Designing a minibinder against the Gabija protein GajB

Target, the UvrD-like helicase ATP-binding domain of Bacillus cereus GajB: MSREQIIKDGGNILVTAGAGSGKTTILVSKIEADLKENKTHYSIAAVTFTNKAAKEIEGRLGYSSRGNFIGTNDGFVESEIIRPFIKDAFGNDYPDNFTAEYFDNQFASYDKGLQVLKYQNILGTYSNPKKNFKFQLALDILKKSLVARQYIFSKYFKIFIDEYQDSDKDMHNLFMYLKDQLKIKLFIVGDPKQSIYIWRGAEPENFNGLIENSTDFNKYHLTSNFRCC

Starting binder, 69 residues: MSEYEKKLRKDFKKLLKEAGDDPKKFQKLLDELDEKYIKGADYKDPDIYDIFHEVAYEELKEFEKELKQ

This is the structural model for those sequences.
């Protein structure tokens, strides 16, 4: 059974799943199994696109969520990488108490994004929705700061990523960096058919590329075999 | 600060000095620290993970200041 194999698999996992196939259930079940088996100080992160989806996962995990990160993709990079280590990577004149904003502080380049952060105390966004300043900045911090890498390496053994088909290129690059350079296991779940947010910067080709070409992931497909509870 | 946390902090400082920027050495020493303070400790206290992560964060931040001196 694919579900039983997924639960026992200790590697990097890629699950393709259609609507009604129990995608959230397998993700929660895998987290629970991994945490039960884990006797170390390491924790997991579970990341989603929305606070609602994150709260659903947190609610299902109950006390098992303690000491782990359950939140949005943005929340993860902001709270675990950018805010803690922006000064270490860029110097003390960069703020770590910035406000994250999505509307009035858009820019065209990375350097302008850094200027907005430094001088306006605002973590802004690109005007181009295909580019993701937060994830570019988070990756840059990891590359520049040894202690940022050591912190993430010392805290996380696995990251669970939902709706991966909706990830942009910069999100994909960060998560691959965490896997390849920091040796953090990834549990990726998505539905290639549900990538309808291309106008928001989603690049389903990253997810499809992993499905078709990656040798680093153990690949599983969940069929729609949902039963009404 | 508890005696557990004081000991962990001292040993984490030693870990950082010994590992430097060598990721394999950092991993080896971190596994030894985990064996002593997590596997060798009673898991009945759910705060033990938060304590470990907080010590790691604080000591890493202090270590970076020493490197930049």
């Amino acid at each position: 059974m694919s579900r039983e194999q997924i639960i026992k698999d200790g590697g990097n996992i890629l699950v393709t799943a259609g609507a009604g196939s129990g995608k959230t259930t397998i993700l929660v079940s895998k987290i629970e199994a991994d945490l039960k088996e884990n006797k170390t100080h390491y924790s997991i992160a579970a990341v989603t696109f929305t606070n609602k989806a994150a709260k659903e996962i947190e609610g299902r995990l109950g006390y098992s969520s303690r000491g782990n990160f359950i939140g949005t993709n943005d929340g993860f990079v902001e709270s675990e990488i950018i805010r803690p280590f922006i000064k270490d990577a860029f110097g003390n004149d960069y703020p770590d108490n910035f406000t994250a904003e999505y509307f009035d502080n858009q820019f065209a380049s990375y350097d302008k994004g850094l200027q907005v952060l430094k001088y306006q105390n605002i973590l802004g966004t690109y005007s181009n929705p295909k580019k993701n300043f937060k994830f570019q900045l988070a990756l840059d911090i990891l590359k520049k700061s040894l202690v940022a890498r050591q912190y993430i390496f010392s805290k996380y053994f696995k990251i669970f990523i939902d709706e991966y088909q909706d990830s942009d290129k910069d999100m994909h690059n960060l998560f691959m960096y965490l896997k390849d350079q920091l040796k953090i296991k990834l549990f990726i779940v998505g539905d290639p058919k549900q990538s309808i947010y291309i106008w928001r910067g989603a690049e389903p080709e990253n997810f499809n590329g992993l499905i078709e070409n990656s040798t680093d992931f153990n690949k599983y497909h969940l069929t729609s075999n949902f039963r009404c509870c | 600060m508890s005696e557990y946390e004081k000991k962990l902090r001292k040993d984490f400082k030693k870990l950082l000095k010994e590992a430097g920027d060598d990721p394999k050495k950092f991993q080896k020493l971190l596994d030894e620290l985990d064996e002593k303070y997590i596997k060798g400790a009673d898991y009945k206290d759910p705060d033990i993970y938060d304590i470990f992560h907080e010590v790691a964060y604080e000591e890493l931040k202090e270590f970076e200041k020493e490197l930049k001196q």

The site on the target includes a loop bearing Thr40, His41 and Tyr42, a helical stretch from Leu146 to Lys155, and a patch around Pro84, Phe85 and Asp88. The binder meets it with its second and third helices and nearby loops. All structures and binding effects here come from computation, not from measurement.

1. How does Asp34Glu fare against the starting design? Result: It is predicted to fare far worse. Asp34, in the binder's second helix, rests against target Thr40 and His41 and hydrogen-bonds to the histidine's side chain and backbone. With glutamate, the binder has no reliably predicted placement. The charge is unchanged, so the extra length probably spoils a close fit. The start remains the working design.

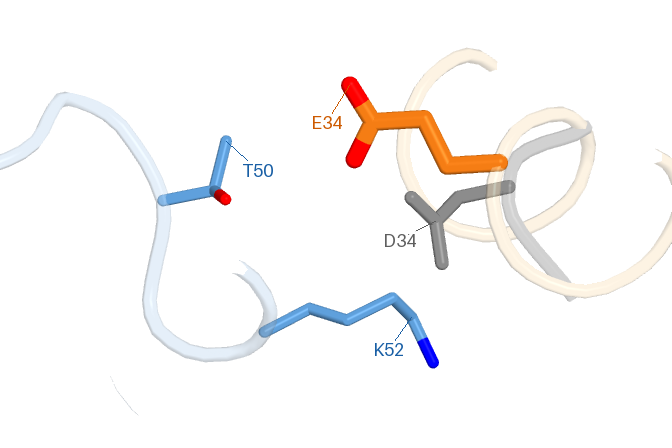
Asp34Glu, with the old binder laid onto the new pose, the old side chain gray, the new one orange, and target Thr50 and Lys52 blue. These views use one predicted model apiece and draw its polar contacts as dashes; some don't hold up in repeat predictions, and the text doesn't count them.

2. Should Gln27Glu be avoided? Result: No, it boosts predicted binding. This second-helix position lies against target Phe153 either way, but glutamate adds a salt bridge to target Lys183. Gaining a complementary charge with almost no change in shape likely explains the benefit. Glu27 enters the working design.

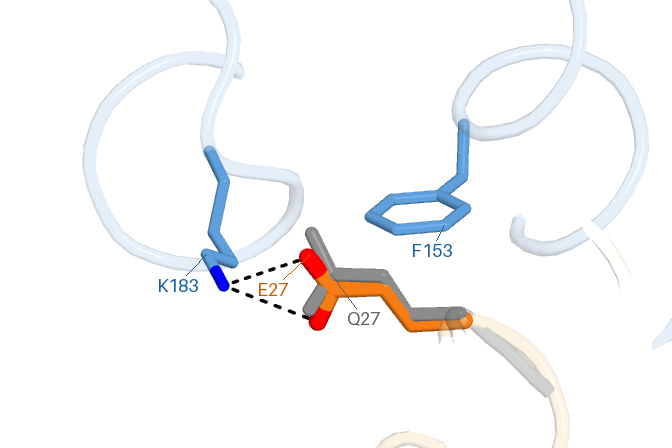
Gln27Glu with target Phe153 and Lys183.

3. Does binding rise after His53Asn? Result: No, it is predicted to stay about flat. In the binder's third helix, asparagine preserves the hydrogen bond to the backbone of target His41 but gives up contact with target Lys155. Meanwhile, the salt bridge to target Asp88 passes from binder Lys61 to Lys68. Gains and losses may balance, and His53 stays.

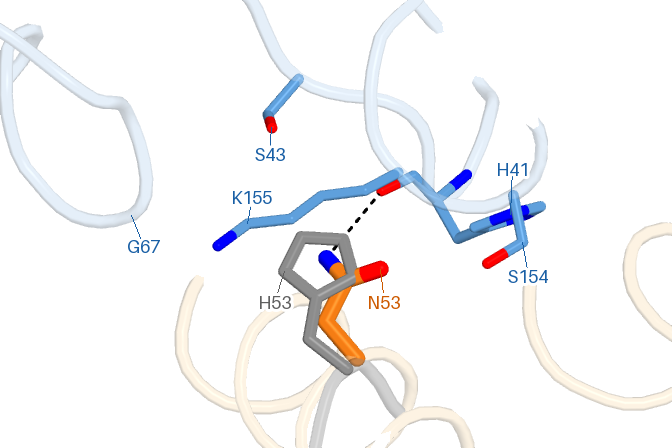
His53Asn with target His41, Ser154 and Lys155.

4. How do Lys24Glu and His53Asn together compare with the working design? Result: They fare about equally in the prediction. Binder position 24, in the second helix, has no lasting target contact with either charge. Asn53 now only grazes target His41, Ser154 and Lys155, without the backbone hydrogen bond, while binder Asp50 gains a possibly compensating salt bridge to target Arg66. Neither change is kept.

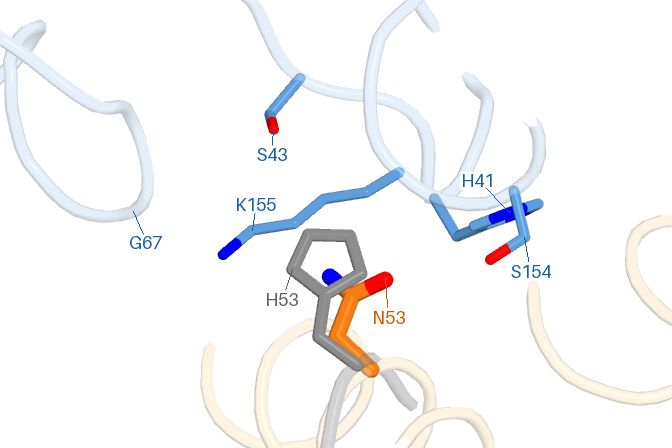
His53Asn with target His41, Ser43, Gly67, Ser154 and Lys155.

5. Should Lys61Val be avoided? Result: Yes, predicted binding drops sharply. From the binder's third helix, Lys61 hydrogen-bonds to the backbone of target Pro84, lies along Phe85 and forms a salt bridge with Asp88. Short, uncharged valine merely brushes target Phe85, and binder Tyr57 loses contact with that ring. The patch seems to need lysine's reach and charged tip, and Lys61 stays.

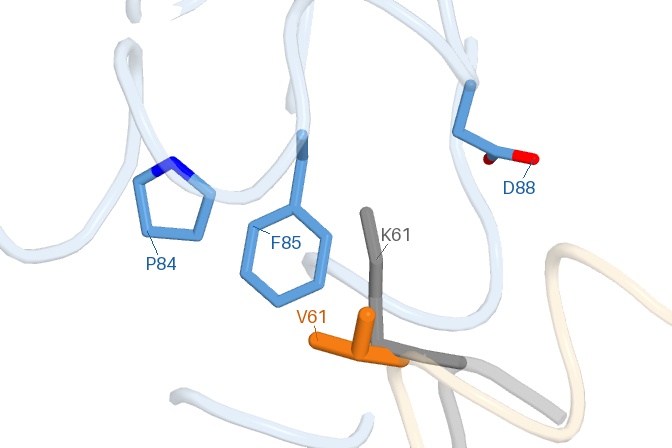
Lys61Val with target Pro84, Phe85 and Asp88.

6. Does binding rise after Phe26Ile? Result: No, computed binding falls steeply. Phe26, in the binder's second helix, sits against target Gln150, Phe153 and Ser154. With isoleucine, no dependable model of the complex emerges. Both residues are hydrophobic, so the broad, flat ring is probably what matters. The change is dropped.

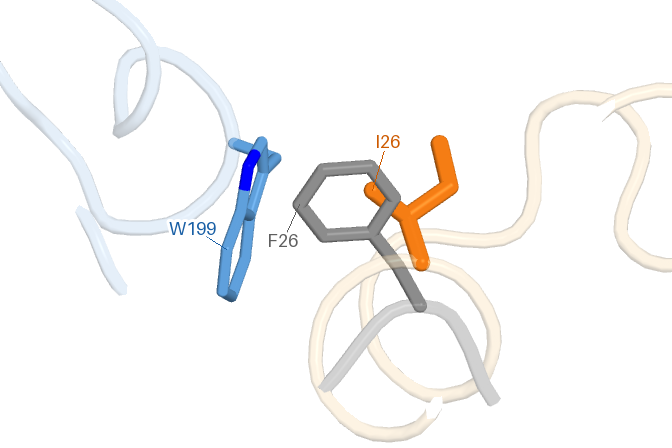
Phe26Ile with target Trp199, the old binder laid onto the new pose.

7. How does Asp34Tyr fare against the working design? Result: It is predicted to fare far worse. The binder's placement again becomes uncertain, leaving no new contacts to interpret. A bulky ring plausibly cannot fit where the small aspartate hydrogen-bonds to target His41. Asp34 stays.

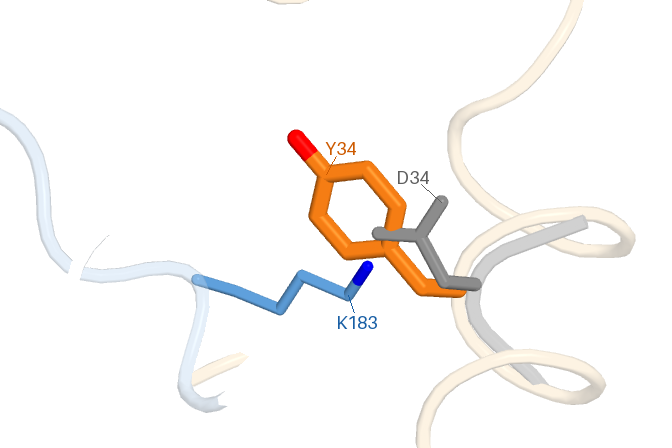
Asp34Tyr with target Lys183, the old binder laid onto the new pose.

8. Should Phe52Lys be avoided? Result: Yes, modelled binding drops a long way. At this third-helix position, lysine still touches target His41 and adds a hydrogen bond to the backbone of target Ser154. Other contacts rearrange, however: binder Gly20, Phe26 and Leu30 part from target Gln150, Ser154 and His41, respectively. Putting a charge in place of the ring may disturb the packing that aligns the binder's helices. Phe52 stays.

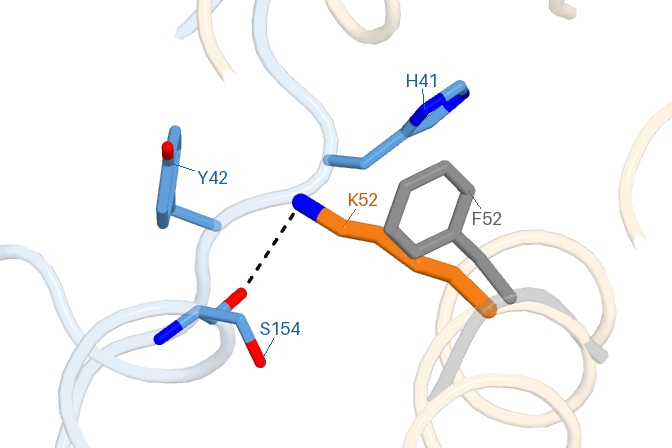
Phe52Lys with target His41, Tyr42 and Ser154.

9. Does binding rise after Asp34Asn? Result: No, predicted binding holds roughly level. Asparagine retains the side-chain and backbone hydrogen bonds to target His41 and rests against Thr40 and Tyr42, although binder Ile38 loses touch with that loop. Set beside glutamate and tyrosine, this suggests that short length and hydrogen bonding matter more here than charge. The working design keeps Asp34.

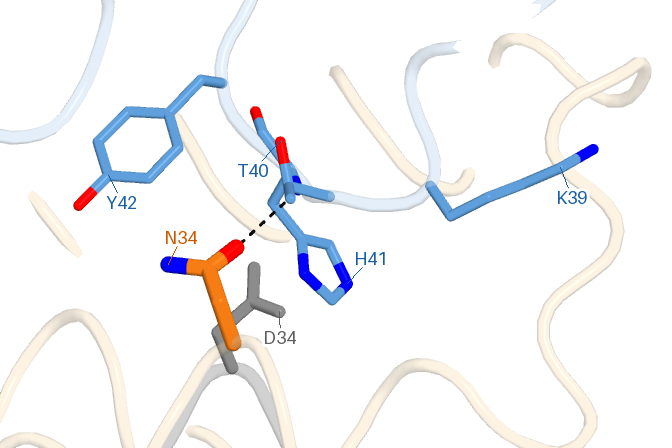
Asp34Asn with target Thr40, His41 and Tyr42.

10. How do Glu27Gln and Tyr49Lys together compare with the working design? Result: They are predicted to fare slightly better. Reverting binder position 27 removes the salt bridge to target Lys183. In the binder's third helix, Lys49 gives up tyrosine's contact with target Thr40, stays against His41 and hydrogen-bonds to the backbone of Tyr42. This variant differs from the start only by Lys49, so that residue appears useful, perhaps because its flexible chain brings an amine to the loop's backbone. Both changes are carried forward.

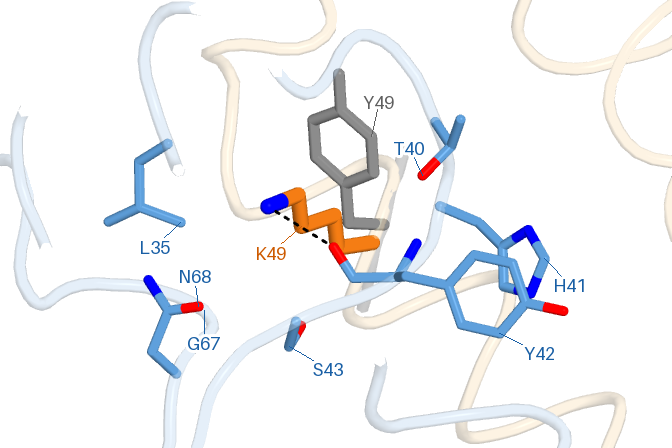
Tyr49Lys with target Thr40, His41, Tyr42 and Ser43.

11. Should the pair Asp34Leu and Asp50Tyr be avoided? Result: Yes, predicted binding drops heavily. Binder Leu34 touches target His41 and Tyr42, but its side chain cannot hydrogen-bond. In the binder's third helix, Asp50 only skims target Gly67, and its tyrosine replacement finds no stable partner. Contacts with target Leu146, Gln150 and Ser154 are also lost. The missing bonds to target His41 are a plausible cause, though the two changes cannot be separated. Neither is kept.

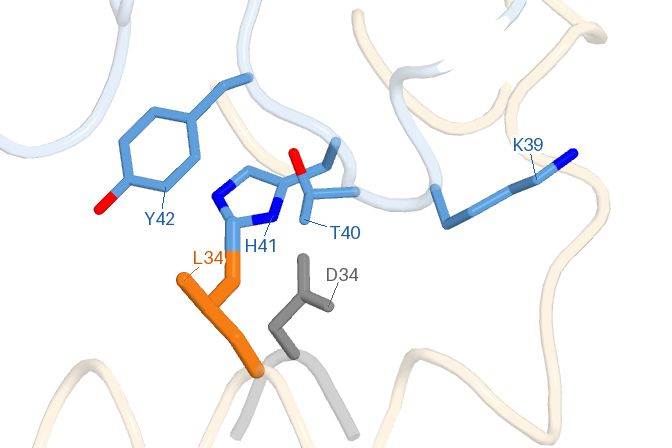
Asp34Leu with target Thr40, His41 and Tyr42.

12. Does binding rise after His53Asn in the current working design? Result: No, it is predicted to fall. Binder Asn53 touches target Lys155 but lacks the hydrogen bond to the backbone of His41, and binder Lys49 loses its bond to target Tyr42. The same change is neutral alongside binder Tyr49, so the cost here may come from unsettling Lys49. His53 stays.

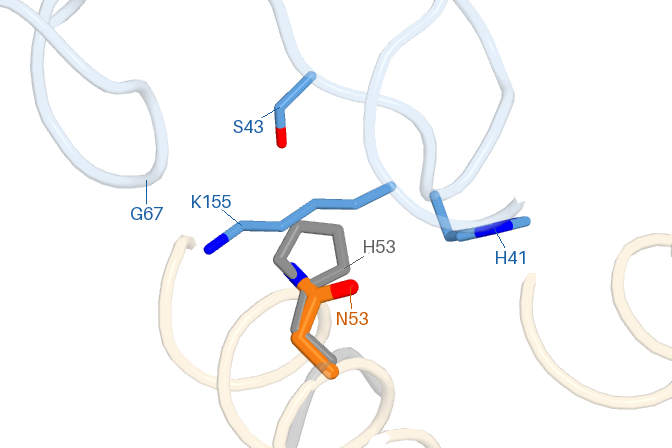
His53Asn with target His41, Ser43, Gly67 and Lys155.

13. How does Leu30Tyr fare against the working design? Result: It fares about equally in the model. This second-helix leucine nestles against target His41, Tyr42 and Ser154. Tyrosine keeps those contacts, reaches target Phe153, and hydrogen-bonds to His41 and the backbone of Ser154. However, binder Gly20 and His53 lose their hydrogen bonds to the target, so the larger residue seems to trade old interactions for new ones. Leu30 stays.

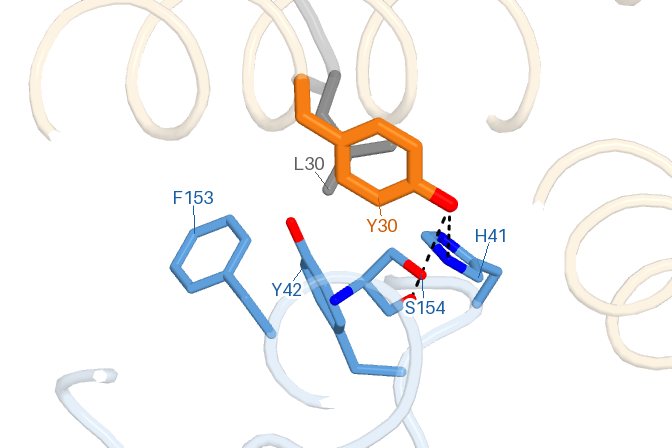
Leu30Tyr with target His41, Tyr42, Phe153 and Ser154.

14. Should the pair Asp31Ile and Pro46Tyr be avoided? Result: Yes, computed binding drops. In the binder's second helix, Asp31 has a faint contact with target Tyr42, which isoleucine does not maintain. In the following loop, Tyr46 keeps proline's contact with target Arg66, hydrogen-bonds to it and reaches target Tyr63. Elsewhere, binder Asp21 and Leu30 separate from target Leu146 and Tyr42, respectively. The contacts do not show which change is responsible, and neither is kept.

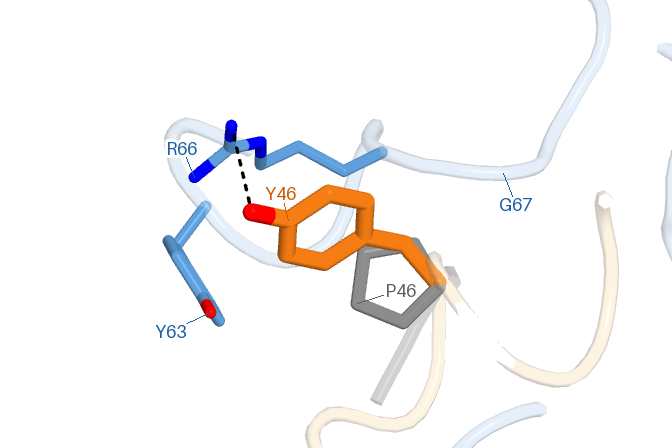
Pro46Tyr with target Tyr63, Arg66 and Gly67.

15. Does binding rise after Asp21Val with Leu60Tyr? Result: No, predicted binding falls sharply. Val21, in a binder loop, touches target Leu146 as aspartate does. Tyr60, in the third helix, keeps leucine's contacts with target Val147, Gln150 and Tyr151 and adds a hydrogen bond to Ser154. Yet binder Gly20, Phe26 and Leu30 lose their holds on target Gln150, Ser154 and Tyr42, respectively. The larger ring may push the surfaces apart, but neither change is tested alone. Both are dropped.

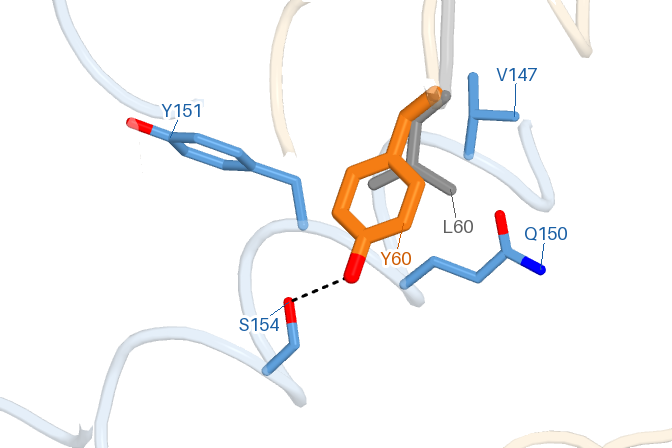
Leu60Tyr with target Val147, Gln150, Tyr151 and Ser154.

16. How does Gln27Glu fare against the current working design? Result: It is predicted to fare slightly better. Binder Glu27 stays against target Phe153 and restores the salt bridge to target Lys183. That pairing appears to help with either tyrosine or lysine at binder position 49. The change is kept.

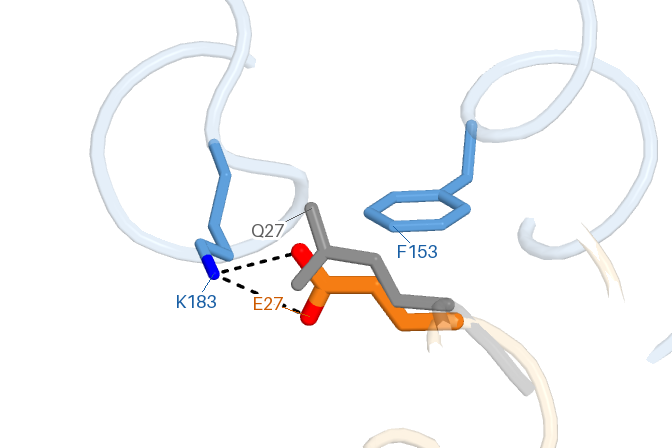
Gln27Glu with target Phe153 and Lys183.

The best design overall carries Gln27Glu and Tyr49Lys. Its interface is confidently modelled, and it is predicted to bind far better than the start.

Final binder: MSEYEKKLRKDFKKLLKEAGDDPKKFEKLLDELDEKYIKGADYKDPDIKDIFHEVAYEELKEFEKELKQ

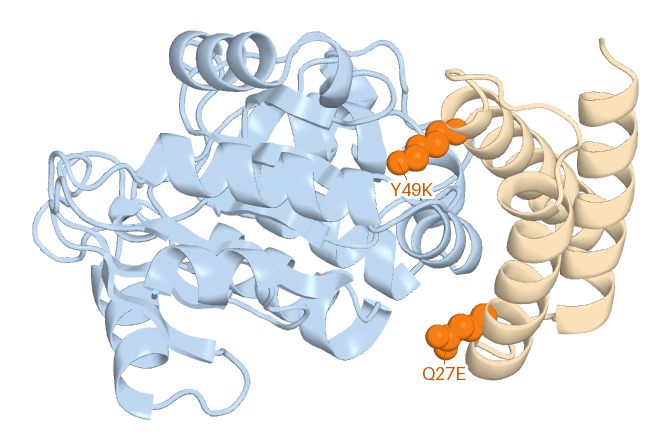
The whole final complex, with the target pale blue, the binder pale orange, and the side chains from Gln27Glu and Tyr49Lys as orange spheres.

What does this target want from a binder? At the target's His41 loop, the predictions favor well-placed hydrogen bonds, especially to the backbone. On the binder, that means a short aspartate or asparagine at 34, lysine at 49 and, alongside that lysine, histidine at 53, with Phe52 supplying nonpolar contact. Along the target helix, they favor an aromatic ring at binder position 26, leucine or tyrosine at 30, and probably leucine at 60. They also favor complementary charges, with binder Glu27 facing target Lys183 and binder Lys61 facing target Asp88.

The predictions argue against longer or bulkier residues at binder position 34, isoleucine at 26, lysine at 52 and valine at 61. They also give little reason to accept a new hydrogen bond that comes at the expense of existing contacts elsewhere on the interface.